# Side-chain requirements for a minibinder against a metal ABC transporter ATPase

The chemical problem at this site was to cover a largely nonpolar surface while satisfying the polar groups around it. The target, a metal ABC transporter ATPase from an unclassified Paraburkholderia (possibly a single domain of it), presented a helical face rich in alanine and leucine, flanked by glutamates and adjoined by the exposed backbone of its N-terminus. All structures and binding effects described here were predicted by computation, and none was measured.

Target sequence: MQIVYLGFAGTSQIEAEAASQLVRLERFSRSIAGCDLVIESVHAALPDHRANMPPGDARGRLFEARLDLIMRSGELVPIKRCVDANAQAAIQAAFNSAEEQLACNPVRSRS

Starting binder sequence: NSAEERRRNQLRFLKILVPVLTPNAIPEIKEKIGGIDVESEEGRKLTRKIVKKHLKRLSVFFTKEDMKILMKEVDQ

Predicted structure:
């Protein structure tokens, strides 16, 4: 797994969370060929048409986690983007969604 | 240099992965040791064996070079 940081420097705490979440995908290792994680610092502007986004920190900063799965078929499966004021929580939410999708769609690996 | 930055970040991540795996292996260790102290030399050898087993299953997420680094980290 490659981890890319956009707009901020990564920390050992963020990487420990990503490692913990990757371990959860071990049970799907027969259907997955890899994954890539991008974590981006984004600024929560004024409440706009994205009103369903969580509020930022005291400075309005949020983190978006984007997780792409690479299936053994060669298919790239983008997981829904997860945003949180806490980067570790955004990562956890992204991996929760990936695990749910893998558990619900085991037949995807046949195509 | 984004490629050099990505490699530096990857190496940092590999060093963190090994201690994260150790808590996940502890229940399996207790089952196989049958009461041997996890902190003993025999307990530590068995722990390394179990952690390496899990790393091999995670090998789909890593290059051969990165897997060599992970295996060396376990042996420390």
């Amino acid at each position: 797994m490659q981890i890319v940081y956009l707009g901020f420097a990564g920390t050992s705490q963020i990487e420990a969370e990503a490692a913990s979440q990757l371990v959860r995908l071990e049970r799907f290792s027969r259907s997955i060929a890899g994954c890539d994680l991008v974590i981006e610092s984004v600024h929560a502007a004024l409440p706009d048409h994205r009103a369903n986004m969580p509020p930022g920190d005291a400075r309005g900063r949020l983190f978006e986690a984007r997780l792409d799965l690479i299936m053994r078929s060669g298919e790239l499966v983008p997981i829904k983007r997860c945003v949180d004021a806490n980067a570790q929580a955004a990562i956890q939410a992204a991996f929760n969604s990936a695990e749910e999708q893998l558990a619900c769609n085991p037949v995807r690996s046949r195509s | 240099n984004s490629a050099e930055e990505r490699r530096r970040n990857q190496l940092r991540f590999l060093k963190i992965l090994v201690p994260v795996l150790t808590p996940n292996a502890i229940p399996e260790i207790k089952e196989k040791i049958g009461g041997i102290d996890v902190e003993s030399e025999e307990g530590r050898k068995l722990t390394r064996k179990i952690v390496k087993k899990h790393l091999k299953r995670l090998s789909v997420f890593f290059t051969k070079e990165d897997m060599k680094i992970l295996m060396k980290e376990v042996d420390q």

The 76-residue binder approached the site mainly through helices 1 and 2. A script chose the replacements, and each mutant was built from and compared with the incumbent, the best design up to that point. Target residues are labelled as such, and all others belong to the binder.

## The contact faces of helices 1 and 2

The first mutant combined R6->K, V20->P and H54->Q. R6 had grazed target V4, V20 had rested on target A19 and S20, and H54 had hydrogen-bonded to target E26. The predicted effect was strongly negative, and no reliable binding arrangement emerged. Proline lacks the amide hydrogen that sustains a helix and may have distorted helix 1, although its effect was not isolated.

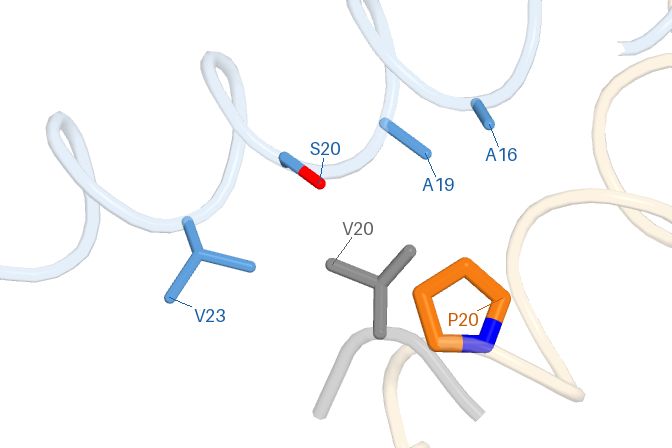
V20->P is shown near target A19 and S20, with the old side chain gray, the new one orange and target residues blue. Throughout, dashed lines are the polar contacts of just the one model drawn; some don't hold up in repeat predictions, and the text doesn't count them.

R12->K, F13->I and L21->H altered a salt bridge to target E15, a ring lying against target M1, I3, E15, A18 and A19, and a contact with target V23, respectively. The set was predicted to be severely damaging. The complex could not be modelled with confidence, perhaps because branched isoleucine could not span the surface that the flat ring had covered.

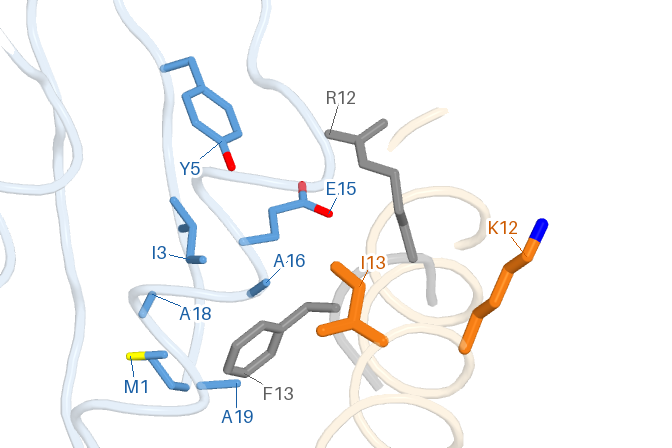
F13->I and R12->K are shown with target M1, I3, E15, A18 and A19.

In the mutant bearing L17->V, L58->A and F61->Y, the original leucines had touched target A19 and E26, respectively. F61 had lain among target L22, L25, I32, G34 and C35, its backbone hydrogen-bonded to that of target M1. The predicted effect was heavily negative, with no dependable placement of the binder. Shortening the leucines may have left gaps, and the tyrosine hydroxyl may have been ill suited to a nonpolar recess.

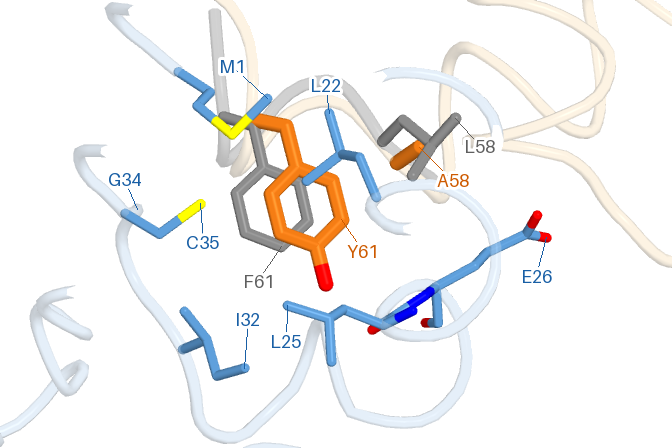
F61->Y and L58->A, overlaid on the earlier design's pose, are shown with target L22, L25, E26 and I32.

## The end of helix 2 near target S29

Of the residues changed by T22->I, E42->A and V60->P, only V60 had touched the target consistently, at S29. This mutant was predicted to be advantageous and became the incumbent, carrying all three replacements forward. P60 reached target I32 as well as S29, while I22 and A42 stayed out of contact. R57 gained a backbone hydrogen bond to target S29, and Q10 gained a bond to the backbone of target I3 and contact with target Q2, although F61 left target G34. Proline may have favorably shaped the end of the helix, but the other replacements could have contributed.

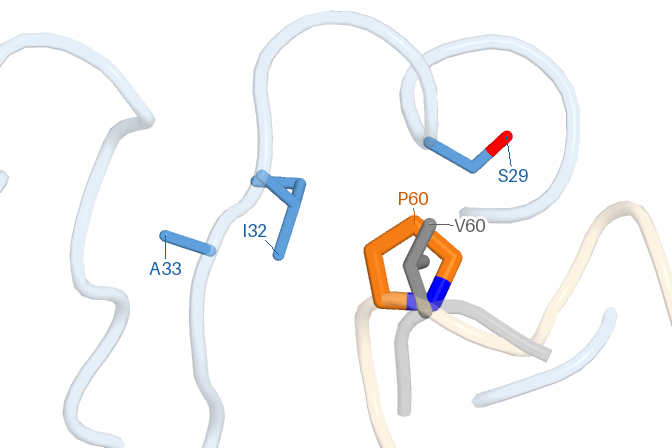
V60->P is shown beside target S29, I32 and A33.

L58->Q, P60->A and D66->E followed. L58 had leaned on target E26, P60 on target S29 and I32, and D66 had hydrogen-bonded to target Q2. The combination was predicted to be very damaging and yielded no trustworthy complex. A polar amide at 58 and a less constrained backbone at 60 could both have loosened this end of the interface.

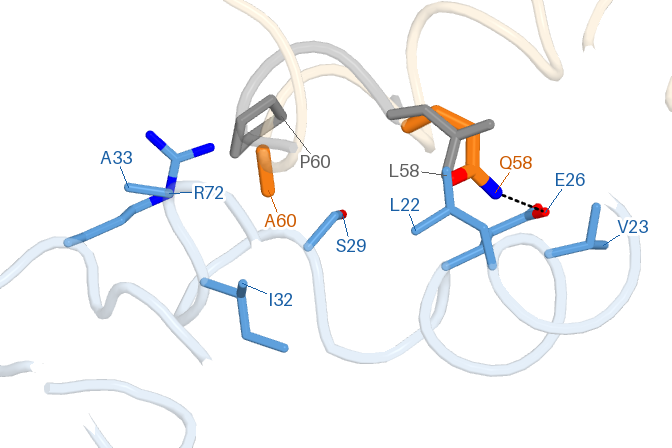
P60->A and L58->Q are shown with target L22, E26, S29 and I32.

## Helix 1 and the target's N-terminal strand

R6->M, Q10->R and F13->Y changed the glancing contact with target V4, the glutamine bonded to the backbone of target M1 and I3, and the ring over target A18 and A19. The predicted effect was sharply negative, and the binder's position was left uncertain. Arginine cannot reproduce an amide's pairing of donor and acceptor, and the added hydroxyl at 13 may have lacked a partner.

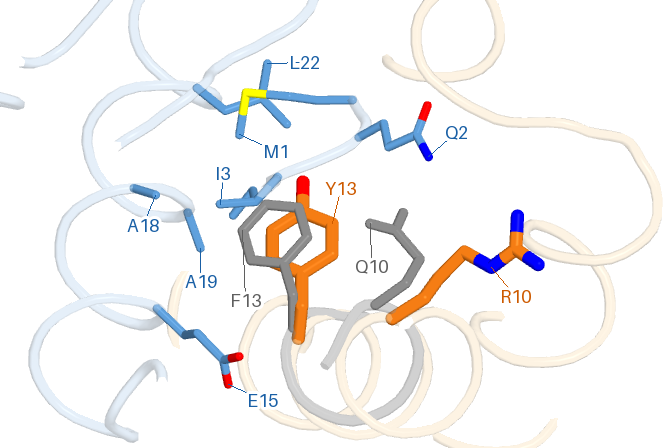
F13->Y and Q10->R are shown with target M1, Q2, I3, A18 and A19.

Another mutant carried R6->I, Q10->N and L17->I, at residues that had met target V4, the target's first three residues and target A19, respectively. It was predicted to be damaging. I6 now touched target Q2 and I17 kept target A19, but N10 merely brushed the strand, and F62 lost target M1. Asparagine, one methylene shorter than glutamine, probably could not reach the backbone to form hydrogen bonds.

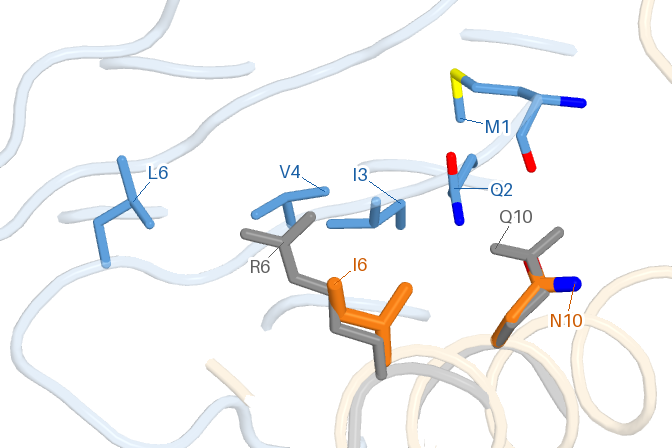
Q10->N and R6->I are shown along target M1, Q2, I3 and V4.

Q10->R was also paired with H54->R and P60->V, affecting the backbone bonds to target M1 and I3, the hydrogen bond to target E26 and the contact with target S29 and I32. The predicted effect was strongly negative. R54 formed a salt bridge with target E26, but R10 had no stable partner, V60 no longer reached target I32, and R57 lost its backbone bond to target S29. The new charge pair apparently could not offset these losses.

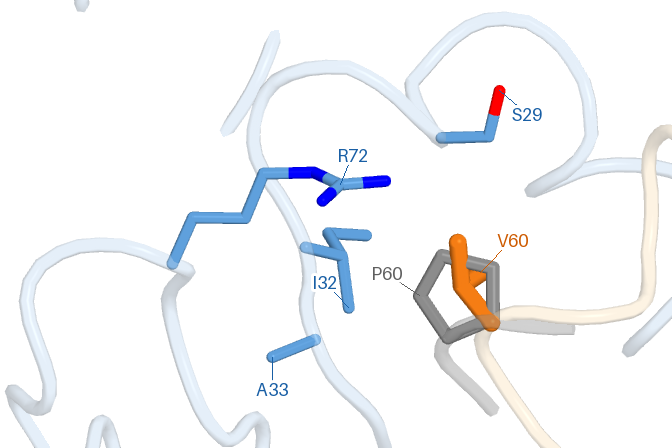
P60->V is shown near target S29, I32 and A33.

With N9->F, I16->Y and F62->E, the affected contacts were those of N9 with target Y5, I16 with target S12, E15 and A16, and F62 with target M1 and L22. The mutant was predicted to be severely damaging, and no credible pose was found. Tyrosine may have crowded the closely apposed helices, while glutamate would have placed a charge against nonpolar side chains.

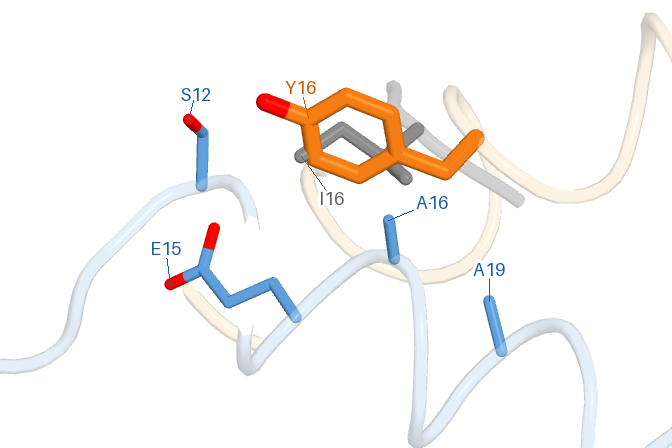
I16->Y is shown facing target S12, E15, A16 and A19.

## The target's glutamates and adjacent nonpolar patches

R57->A, P60->Y and F61->L replaced the salt bridge partner of target E26 and the residues covering the region around target S29 and I32. The predicted effect was negative. Y60 hydrogen-bonded to the backbone of target L25 and added target A33, but A57 retained only packing against target E26. L61 kept its backbone bond and target L22 and L25, exchanging target S29, I32 and C35 for G34, while Q10 lost its bond to target I3. Lost charge pairing and poorer filling of the recess plausibly outweighed the gains.

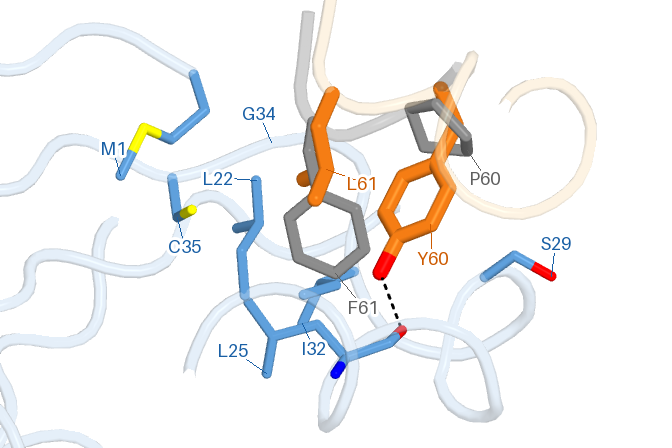
F61->L and P60->Y are shown among target L22, L25, S29, I32 and C35.

R6->K, R12->Y and R57->K exchanged three arginines. R6 had skimmed target V4, R12 had paired with target E15 and the backbone of target G10, and R57 had paired with target E26. The mutant was predicted to be highly damaging. K6 had no steady contact, and Y12 and K57 still touched the glutamates but formed no salt bridges. N9 and Q10 also lost contacts with the strand. Since lysine preserved the charge, arginine's reach and geometry may have mattered at 57.

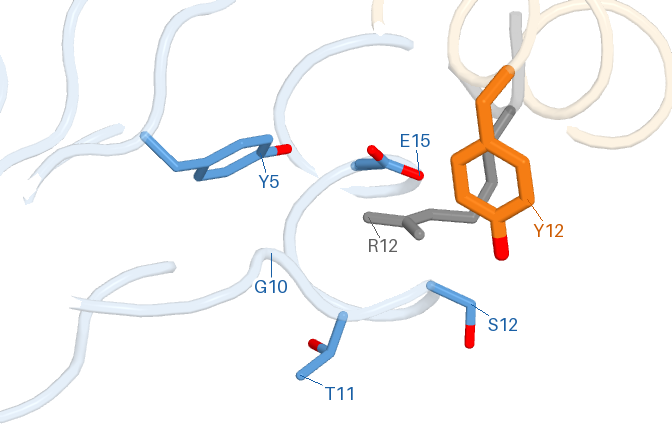
R12->Y is shown near target G10, S12 and E15.

N9->L, F13->W and V20->I enlarged or made less polar the residues facing target Y5, the patch around target A18, and target A19 and S20, respectively. The predicted effect was strongly negative. W13 gained target L22 but lost A18, and I20 added target A16. L9 left target Y5, and R12 no longer packed against target E15. The added bulk may have displaced helix 1 despite the new contacts.

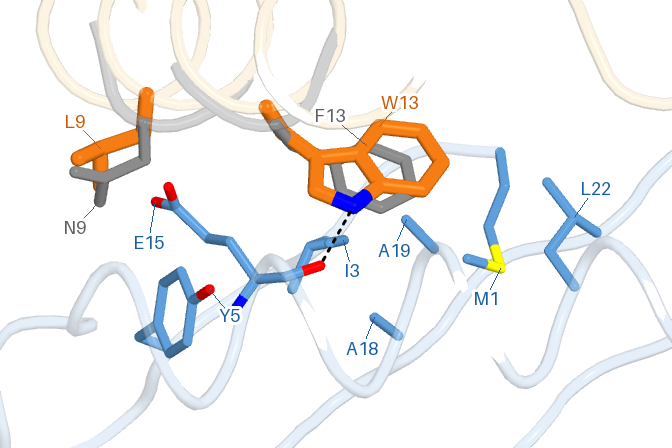
F13->W and N9->L are shown with target I3, Y5, E15, A18 and L22.

## The rim around target V23 and Y5

E4->M, N24->F and P27->D involved only one residue in steady contact, N24, which lay against target V23. The predicted effect was positive, and the mutant became the incumbent with all three replacements. F24 kept that contact, V20 gained target A16, and L21 drew back from target V23. A phenyl ring plausibly suited valine better than an amide did, though M4 and D27, still out of contact, may have acted through the binder's fold.

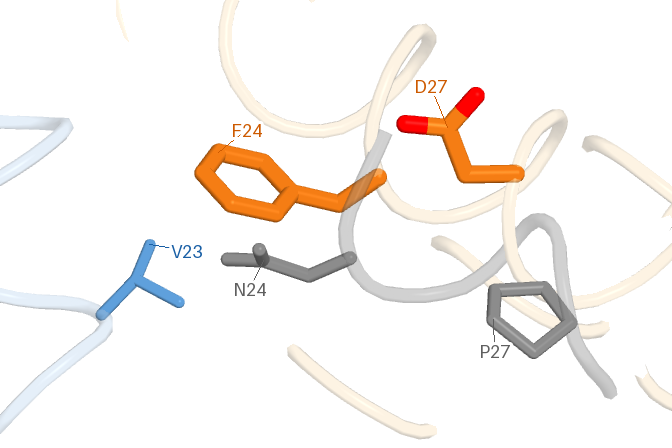
N24->F and P27->D are shown with target V23.

N9->D, F24->I and K56->R changed the neighbors of target Y5 and V23, together with a residue that had no steady contact. They were predicted to be tolerated, with little net change, and the incumbent was retained. D9 and I24 preserved the old contacts, and R56 made none. This suggested that a similarly sized polar residue sufficed at 9 and that an aromatic ring was not essential at 24.

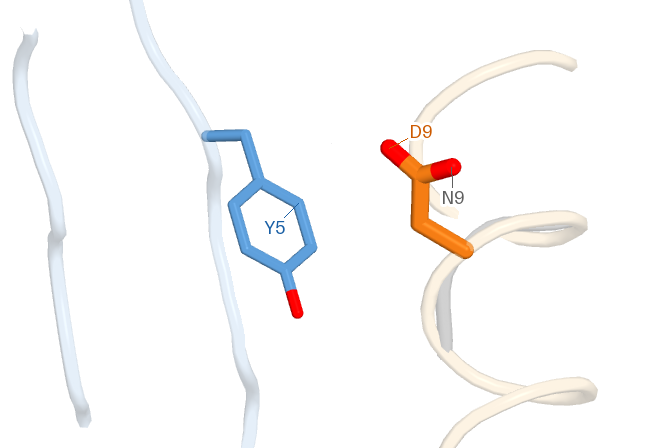
N9->D is shown beside target Y5.

## The target's helical face from S12 to S29

I16->L, L21->M and P60->A altered packing on target S12, E15 and A16, a marginal contact with target V23, and packing on target S29 and I32. The predicted effect was very negative. L16 lost target A16, M21 remained marginal, and A60 touched only target A33. F61 lost target S29 and F62 lost target M1, so these modest changes in shape may have unseated both helices.

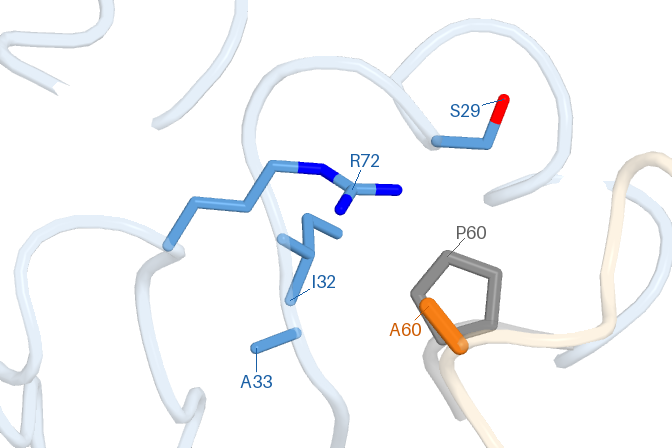
P60->A is shown near target S29, I32 and A33.

Q10->R, R12->K and F13->L replaced the strand-binding amide, the partner of target E15 and the neighboring ring. This set was predicted to be strongly damaging. R10 made no lasting contact, K12 formed no salt bridge, and L13 lost target E15 and A18. N9 gained a hydrogen bond to the backbone of target I3, but L17 left target A19, consistent with a less securely seated helix.

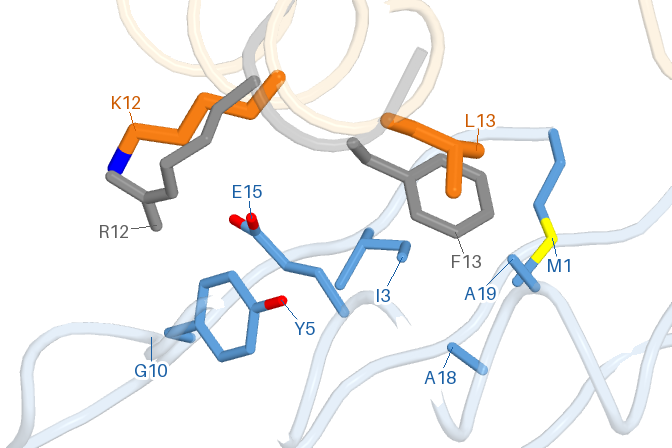
F13->L and R12->K are shown with target M1, I3, E15, A18 and A19.

F13->M, V20->I and R57->Y changed the ring over target A18 and A19, the valine on target A16, A19 and S20, and the arginine paired with target E26. The predicted effect was again heavily negative, with no reliable model of the complex. Flexible methionine may have been a poor substitute for a rigid ring, and tyrosine could not supply a salt bridge.

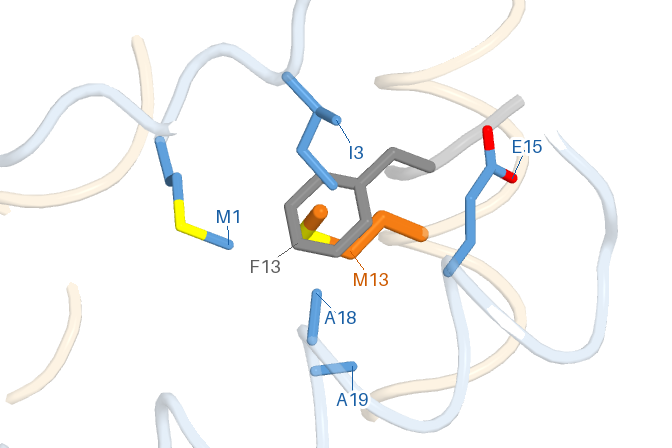
F13->M is shown among target M1, I3, E15, A18 and A19.

## The resulting complex

The best design overall carried E4->M, T22->I, N24->F, P27->D, E42->A and V60->P. It was predicted to improve on the starting binder, and its interface was modelled with confidence.

Final binder sequence: NSAMERRRNQLRFLKILVPVLIPFAIDEIKEKIGGIDVESEAGRKLTRKIVKKHLKRLSPFFTKEDMKILMKEVDQ

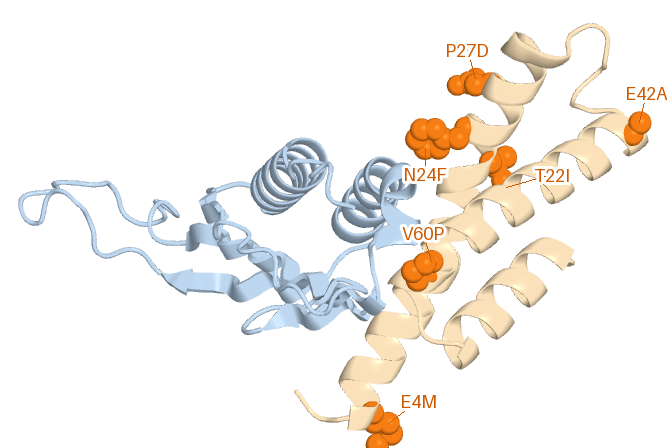
The whole final complex is shown with the target pale blue, the binder pale orange and side chains differing from the start as orange spheres.

## What the target wants from a binder

Because replacements came in groups, preferences at single positions remained inferences. The predictions favored phenylalanine at 13, over target I3, A18 and A19, and at 61, among target L22, L25 and I32. Closely fitting nonpolar residues at 16, 17, 20, 58 and 62 supported this core. The favored polar anchors were glutamine at 10 for the target's N-terminal backbone, arginines at 12 and 57 for target E15 and E26, and histidine at 54, also for target E26. At the rim, the predictions favored proline at 60 and a hydrophobic residue at 24, and accepted asparagine or aspartate at 9.

The changes to avoid, on the same predictions, were resizing or hydroxylating the phenylalanines at 13 and 61, changing the reach of Q10, substituting even lysine for the paired arginines, putting proline at 20, and introducing bulk or charge into the closely packed nonpolar face.